Engineer: The target is methionine aminopeptidase from Aurantimonas, possibly just one domain of it: MTDDEAAAEERNETLIAERGERAIYRFESKKPDGIWLTMYRGQDRIRMPDGRDIEAPAHPTFASEDQAREWLDARED

The starting binder is an antibody Fv: VH: QVQLVQSGAEVKKPGASVKVSCKASGYTFTDYVIHWVRQAPGQGLEWMGYILPEYGYTKYNEKFKGKATMTSDTSASTAYMELSSLRSDDTAVYYCARSTVKNFALDYWGQGTTVTVSS VL: DIVMTQSPSTLSASVGDRVTITCKASQSIYLNFAWYQQKPGKAPKLLISDAFKLQSGVPSRFSGSGSGTEFTLTISSLQPDDFATYFCQQYFRRTVTFGQGTKLEIK

In silico complex, binder last:
Amino acid sequence: MTDDEAAAEERNETLIAERGERAIYRFESKKPDGIWLTMYRGQDRIRMPDGRDIEAPAHPTFASEDQAREWLDARED
Amino acid sequence: QVQLVQSGAEVKKPGASVKVSCKASGYTFTDYVIHWVRQAPGQGLEWMGYILPEYGYTKYNEKFKGKATMTSDTSASTAYMELSSLRSDDTAVYYCARSTVKNFALDYWGQGTTVTVSS
Amino acid sequence: DIVMTQSPSTLSASVGDRVTITCKASQSIYLNFAWYQQKPGKAPKLLISDAFKLQSGVPSRFSGSGSGTEFTLTISSLQPDDFATYFCQQYFRRTVTFGQGTKLEIK
Repeated sequence: MTDDEAAAEERNETLIAERGERAIYRFESKKPDGIWLTMYRGQDRIRMPDGRDIEAPAHPTFASEDQAREWLDARED
Repeated sequence: QVQLVQSGAEVKKPGASVKVSCKASGYTFTDYVIHWVRQAPGQGLEWMGYILPEYGYTKYNEKFKGKATMTSDTSASTAYMELSSLRSDDTAVYYCARSTVKNFALDYWGQGTTVTVSS
Repeated sequence: DIVMTQSPSTLSASVGDRVTITCKASQSIYLNFAWYQQKPGKAPKLLISDAFKLQSGVPSRFSGSGSGTEFTLTISSLQPDDFATYFCQQYFRRTVTFGQGTKLEIK
């Protein structure tokens, strides 16, 4: 792991909305040119066969709040 | 520093099975996802599925259900993929690759394991 | 299933050229998209994740753009080391599919 990977940090993650097992967050991500961009991330949980709930892998990322809300409002199948 | 080292090339007859290993080092094995990807000669990349080593949870590309079995040994920081009922069209290079839990961009790859299936 | 279609399949170019490779998704994948470079006999190398995030150690002449269904990889001034095959990847909904590849050849 290099210092360049550490410089691509995220910050200011803020919960925007929840619906059922899904939530959407706003955060900022640093581009290589040093400019911070506002981005959005979804998060949900999955039920394992043994009954445990775990945080689902592969959190979707979005360029706008409208896109994140579209995902949040979509059917969960 | 992050490294995925795979087992060596295999030559098999149709109907046999093979188990490919992928030993991880340079990071906390259970914090990341291990994916398997194959590439037939002269062809593109084909995702086979992933394992979450922390939980032993697997998800397969539907095409490979019943063909591939993914496991891991967290004490050895090693992932495995077993292929059964080998056919000639299973001849390919098989890669393991790592992603974070957050997104499935594959940031580190093993060197690949060539599996040749011929009669 | 989400199908990723790359264009062109083969691209011939000279050192110093600006090169653009495109990838289209069969449905919106938002920003859940990556680019890879692969040289013969080697594993793929991640270039860009989340459509635009350049990986550590990747030269700044590489850039990515797009969201939704159409994505581009741009090499601003082609170097000899850049002749390779390029693959796109979607990773939306916890699945992965790759594009069929674009072979970038010396003219």

Where do they meet?

Analyst: H: and L: mark heavy- and light-chain residues, target residues have no prefix, and numbering is sequential along each chain. The site centers on the target's P57–A63 loop. The heavy chain covers P57 and nearby I46, M48 and I54, while the light chain follows the loop and reaches L37, M39 and the helix bearing Q67, E70 and W71. All structures and binding outcomes here are computed, not measured.

Engineer: Is L:S56R, in CDR-L2, expected to increase affinity?

Analyst: No, no change is expected. Serine grazes target D4 and E5, whereas arginine lies against M1 and hydrogen-bonds to its backbone. A chain terminus may be too mobile to reward that contact. Serine stays.

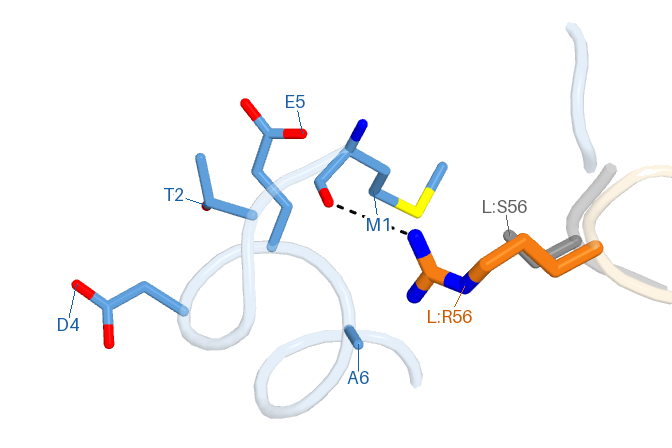
L:S56R near target M1, D4 and E5, with the old side chain gray, the new one orange and target residues blue. Dashes in these pictures mark polar contacts in a single prediction; the description keeps to bonds found in a majority of the models.

Engineer: Do H:T100S, H:D107Q and L:K53R together give a gain of affinity?

Analyst: Yes, predicted affinity improves. In CDR-L2, arginine keeps lysine's salt bridge to target E10 and adds a hydrogen bond to S29, despite approaching the positive R41. Its broad guanidinium group may help span both partners. Neither CDR-H3 position makes steady contact, but either could contribute indirectly. All three enter the parent sequence, the best design so far.

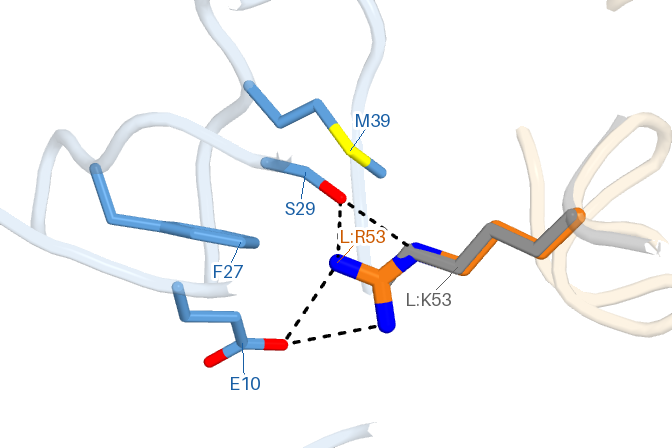
L:K53R with target E10, S29 and M39.

Engineer: Is L:Y30N, in CDR-L1, an upgrade?

Analyst: No, a large predicted downgrade. Tyrosine rests against target F62 and Q67 and hydrogen-bonds to E70. Asparagine still touches F62 and bonds to Q67, but loses E70. The ring's surface and reach probably both matter, and tyrosine stays.

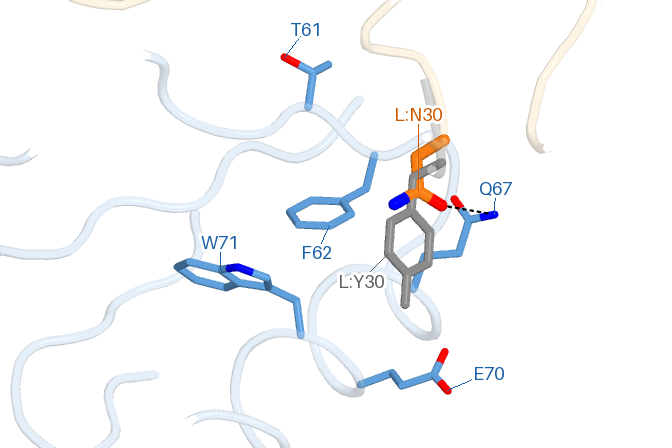
L:Y30N with target F62, Q67 and E70.

Engineer: Will the target be bound less tightly after H:V101G, in CDR-H3?

Analyst: No, more tightly, by prediction. Valine contacts target P57 and shares a backbone hydrogen bond with A58. Glycine only brushes P57, and H:K102 loses its packing against H59. These losses don't explain the gain, though glycine may relieve backbone strain. It joins the parent sequence.

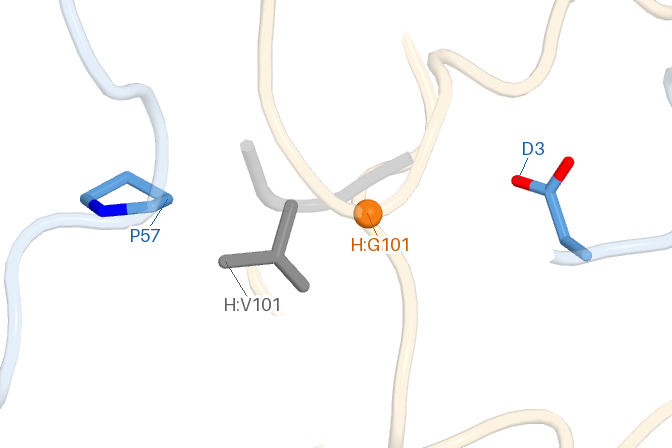
H:V101G with target D3 and P57.

Engineer: Rank H:F104R against the parent sequence: which binds more strongly?

Analyst: The parent, by a wide predicted margin. This CDR-H3 phenylalanine covers target P57 and A58, while arginine retains only A58. The H:K102 salt bridge to E10 and an L:N32 hydrogen bond to T61 also disappear. A flexible, charged side chain is probably a poor replacement for an aromatic face against proline.

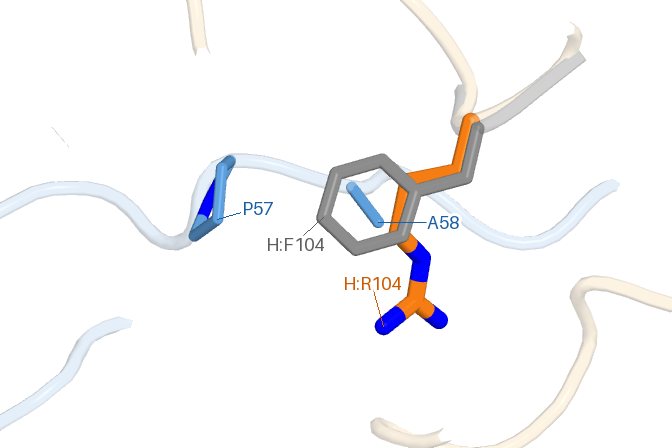
H:F104R with target P57 and A58.

Engineer: Are H:F29L, L:F33L and L:R94N expected to increase affinity?

Analyst: No, it is expected to stay about level. The first two positions make no steady target contact. In CDR-L3, arginine's salt bridge to target D44 and packing against A56 and P57 give way to asparagine touching A58 and bonding to its backbone. That may be an even trade, and the parent stands.

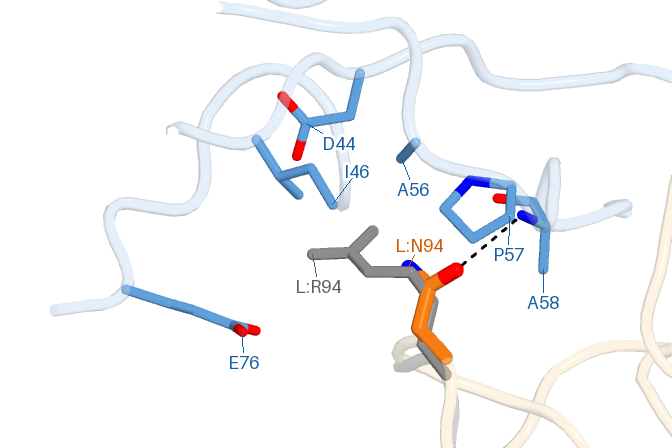
L:R94N with target D44, A56, P57 and A58.

Engineer: Is H:Y50L with H:F104V, H:Q107K and L:Y30H a gain-of-affinity variant?

Analyst: No, predicted affinity falls sharply. H:V104 loses target P57 and L:H30 loses the bond to E70, echoing the single substitutions at those positions. H:L50 only skims P57, as tyrosine does. New salt bridges from H:K107 to E5 and H:K102 to E13, the latter replacing one to E10, apparently cannot compensate.

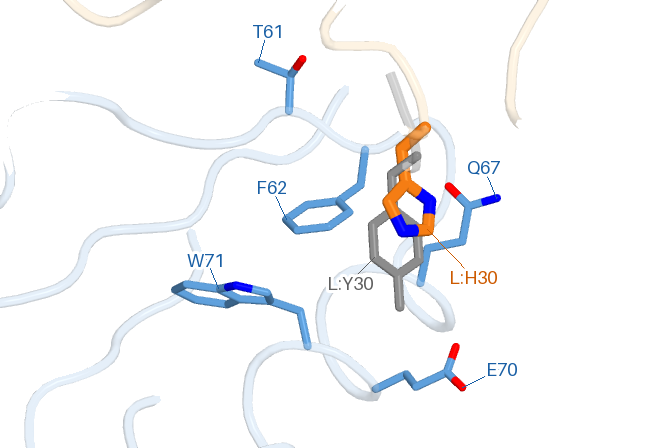
L:Y30H with target F62, Q67 and E70.

Engineer: Is the variant with H:S99Y, H:S100N, H:F104M and L:L54W an upgrade?

Analyst: No, it is modelled as a steep downgrade. H:Y99 gains packing and a hydrogen bond to target P57, but H:M104 gives up that proline. H:N100 hardly reaches D4, and L:W54 touches P32 as leucine does. Losing the H:F104 ring is again a plausible cause, though it isn't isolated here.

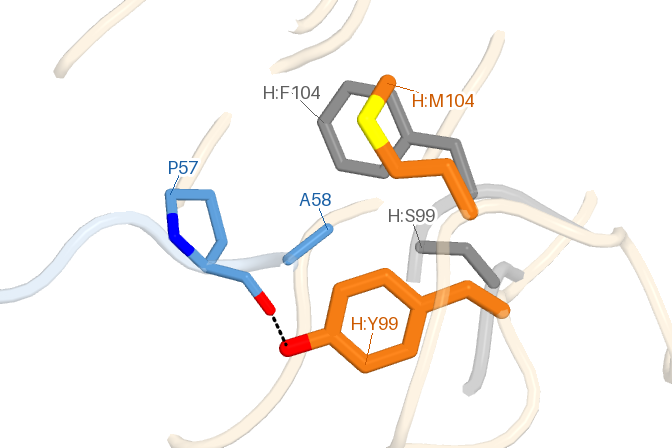
H:F104M and H:S99Y with target P57 and A58.

Engineer: Will the target be bound less tightly after H:Q107R, L:L31N and L:N32V?

Analyst: Yes, much less tightly in the prediction. In CDR-L1, L:N32 hydrogen-bonds to both the side chain and backbone of target T61. Valine's side chain can do neither and keeps only P60. L:N31 makes new bonds to T61 and F62, but loses leucine's backbone pairing with T61 and its contact with A63. H:R107 merely grazes A6, so the disruption around T61 seems the likelier cause.

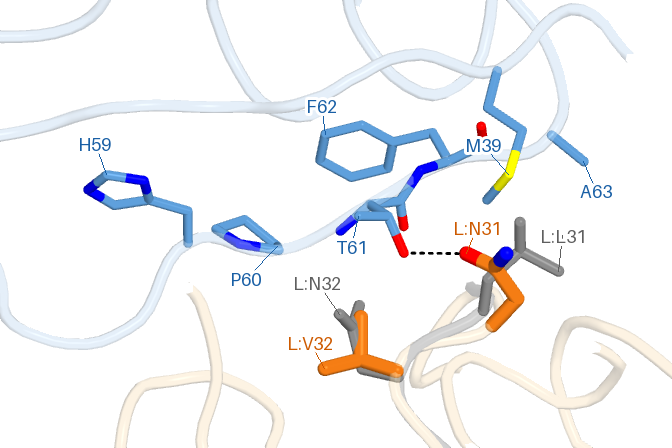
L:L31N and L:N32V with target P60, T61, F62 and A63.

Engineer: Which binds more strongly, the parent sequence or a variant with H:S100L, H:Q107D and L:R53K?

Analyst: The parent is predicted to. Lysine keeps arginine's contacts with target E10, S29 and M39 and avoids the close approach to R41, while neither heavy-chain position makes steady contact. The contacts don't explain this decline.

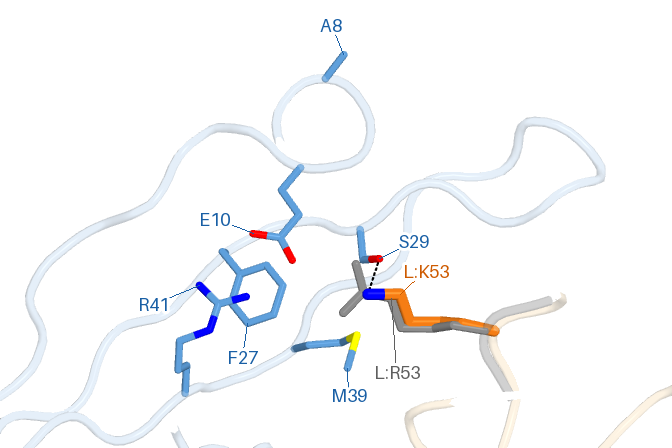
L:R53K with target E10, S29, M39 and R41.

Engineer: Are H:F104Y, L:R53T, L:S56F and L:R94E expected to increase affinity?

Analyst: No, a decrease is expected. H:Y104 preserves the aromatic packing and adds a bond to target A58's backbone, and L:F56 adds contact with M1. However, L:T53 loses E10, S29 and M39, and L:E94 trades the D44 salt bridge and nearby packing for a bond to A58. Removing two arginines that face acidic partners may outweigh the additions.

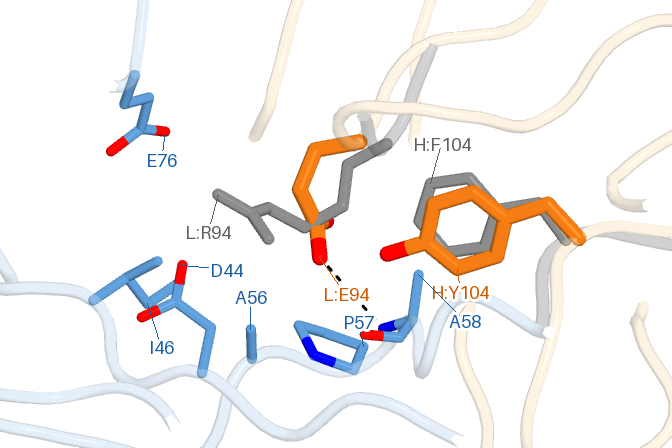
L:R94E and H:F104Y with target D44, P57 and A58.

Engineer: Is L:L31I a gain-of-affinity substitution?

Analyst: No, computed affinity is essentially unchanged. Both isomers lie against target T61, F62 and A63. The backbone bond to T61 goes, while L:S67 gains a bond to Q67. Either hydrophobic shape seems to fit, and the parent keeps leucine.

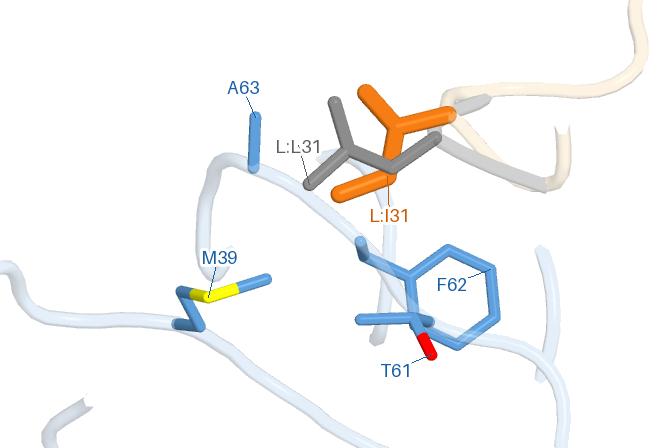
L:L31I with target T61, F62 and A63.

Engineer: Do L:N32P, L:F52L, L:R53S and L:R93N amount to an upgrade?

Analyst: No, a major predicted downgrade. Proline keeps target P60 but loses both bonds to T61, and the neighboring L:L31 backbone bond goes too. In CDR-L2, the smaller residues let go of L37, M39, E10 and S29. L:N93 gains a bond to R22, probably too little to offset weakening two loops at once.

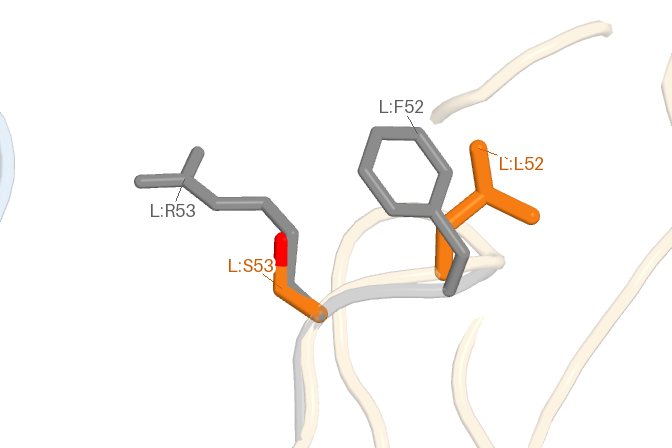
L:R53S and L:F52L, with the old binder laid onto the new pose and no target residue close enough to draw.

Engineer: Will the target be bound less tightly after L:Q55A?

Analyst: No, about equally tightly, as modelled. Neither residue at this CDR-L2 position has a lasting target contact, so trimming the side chain seems to cost nothing. The parent is unchanged.

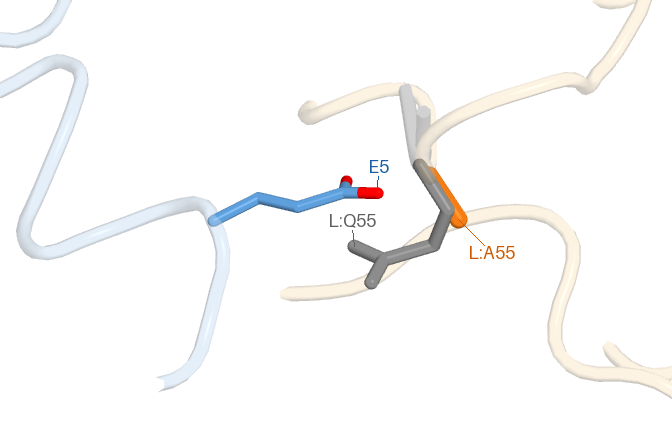
L:Q55A with target E5.

Engineer: How does a variant with H:V33T, H:Y50W, L:F52L and L:R53K rank against the parent sequence?

Analyst: They look equivalent in predicted strength. H:T33 and H:W50 turn glancing contacts with target P57 into packing. Meanwhile L:L52 loses most of phenylalanine's contact with L37 and M39, and L:K53 keeps only the E10 salt bridge. Gains and losses may cancel, and nothing is carried forward.

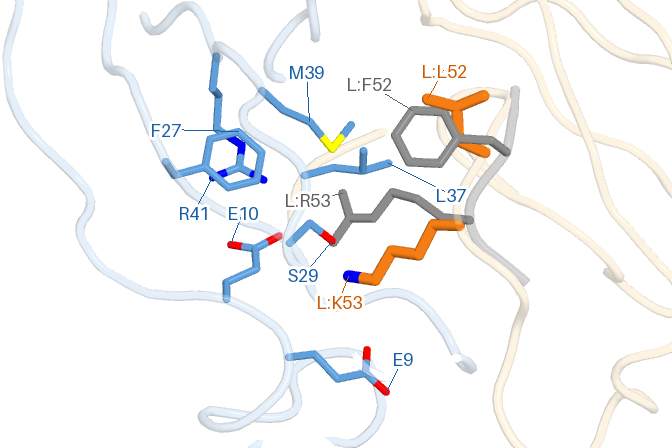
L:R53K and L:F52L with target E10, S29, L37 and M39.

Engineer: Are L:L31I, L:Q55A, L:R94N and L:T95P expected to increase affinity?

Analyst: Yes, an increase is expected. L:I31 keeps the packing against target T61, F62 and A63 without the backbone bond. L:N94 gives up D44, A56 and P57, and neither L:A55 nor L:P95 makes steady contact. The pose shifts, with H:V33 replacing H:L52 against P57. The first three substitutions appear in earlier neutral variants, so proline may be helping by shaping CDR-L3, but no variant isolates it. All four enter the parent sequence.

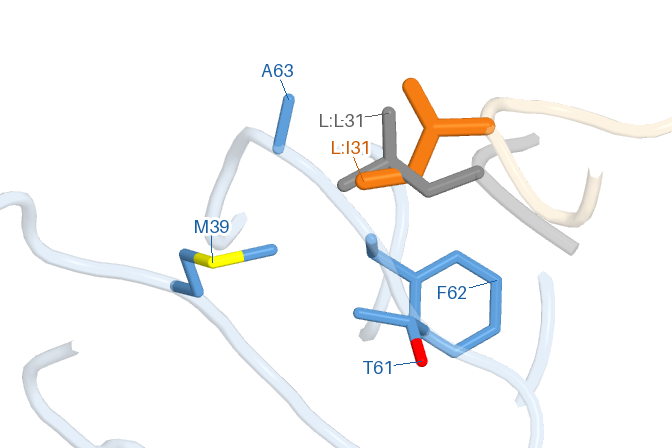
L:L31I with target M39, T61, F62 and A63.

Engineer: Is H:L52Q, in CDR-H2, a gain-of-affinity substitution?

Analyst: No, predicted affinity holds steady. Leucine now only skims target I54 and P57, and glutamine adds just a faint touch of E55. The position seems too peripheral for polarity to matter. Leucine stays.

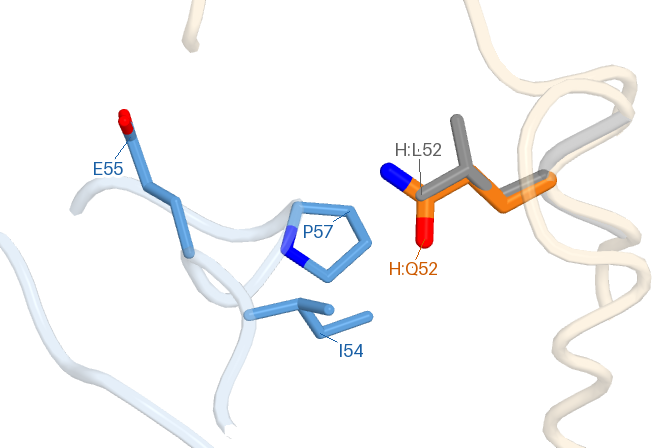
H:L52Q with target I54, E55 and P57.

Engineer: Is H:Y27N, in CDR-H1, an upgrade?

Analyst: No, more of a predicted sidegrade. Tyrosine's slight contact with target D3 disappears, as does the packing of H:Y32 there, but H:D31 also escapes the like charge of D3. Those effects may balance, and tyrosine stays.

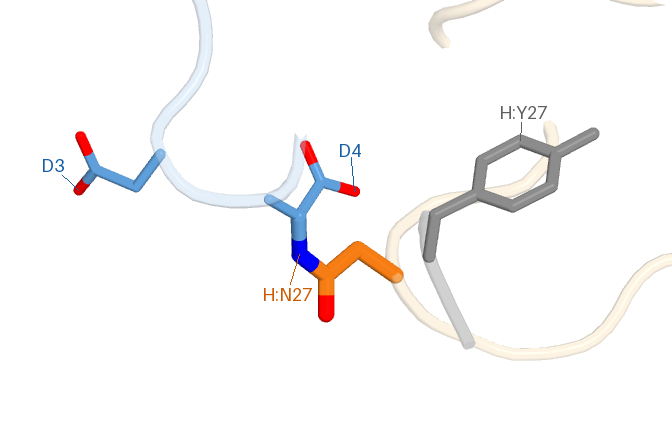
H:Y27N with target D3 and D4.

Engineer: Which design is best overall?

Analyst: The one carrying H:T100S, H:V101G, H:D107Q, L:L31I, L:K53R, L:Q55A, L:R94N and L:T95P. Its interface is modelled confidently, and it is predicted to bind far better than the start: VH: QVQLVQSGAEVKKPGASVKVSCKASGYTFTDYVIHWVRQAPGQGLEWMGYILPEYGYTKYNEKFKGKATMTSDTSASTAYMELSSLRSDDTAVYYCARSSGKNFALQYWGQGTTVTVSS VL: DIVMTQSPSTLSASVGDRVTITCKASQSIYINFAWYQQKPGKAPKLLISDAFRLASGVPSRFSGSGSGTEFTLTISSLQPDDFATYFCQQYFRNPVTFGQGTKLEIK

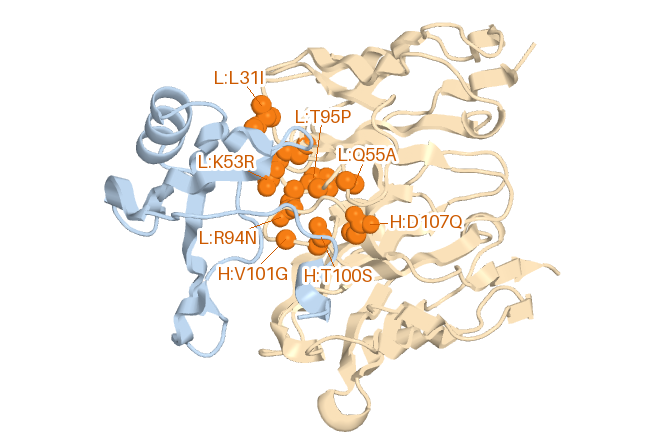
The final complex, with the target pale blue, the binder pale orange and side chains that differ from the start as orange spheres.

Engineer: What does this target want from a binder?

Analyst: The predictions favor aromatic packing and hydrogen bonds along its P57–A63 loop. The clearest cases are an aromatic ring at H:104 against P57 and A58, and tyrosine at L:30 spanning F62, Q67 and E70. Combined substitutions suggest keeping asparagine at L:32 to bond with T61, while L:31 accepts leucine or isoleucine. H:Y55, H:Y57 and L:F92 cover the flanking hydrophobic surfaces, though no variant tests them.

In CDR-L2, the favored design has a long positive side chain at L:53 facing E10 and phenylalanine at L:52 over L37 and M39, although leucine there is tolerated in one combination. Loop shape may also count, given the gain with glycine at H:101 and, less certainly, proline at L:95.

The predictions argue against replacing H:F104 with a nonaromatic residue, shortening L:Y30, stripping the amide from L:N32 or putting a small residue at L:53. Extra contacts near the target's N-terminus show no sign of making up for those losses.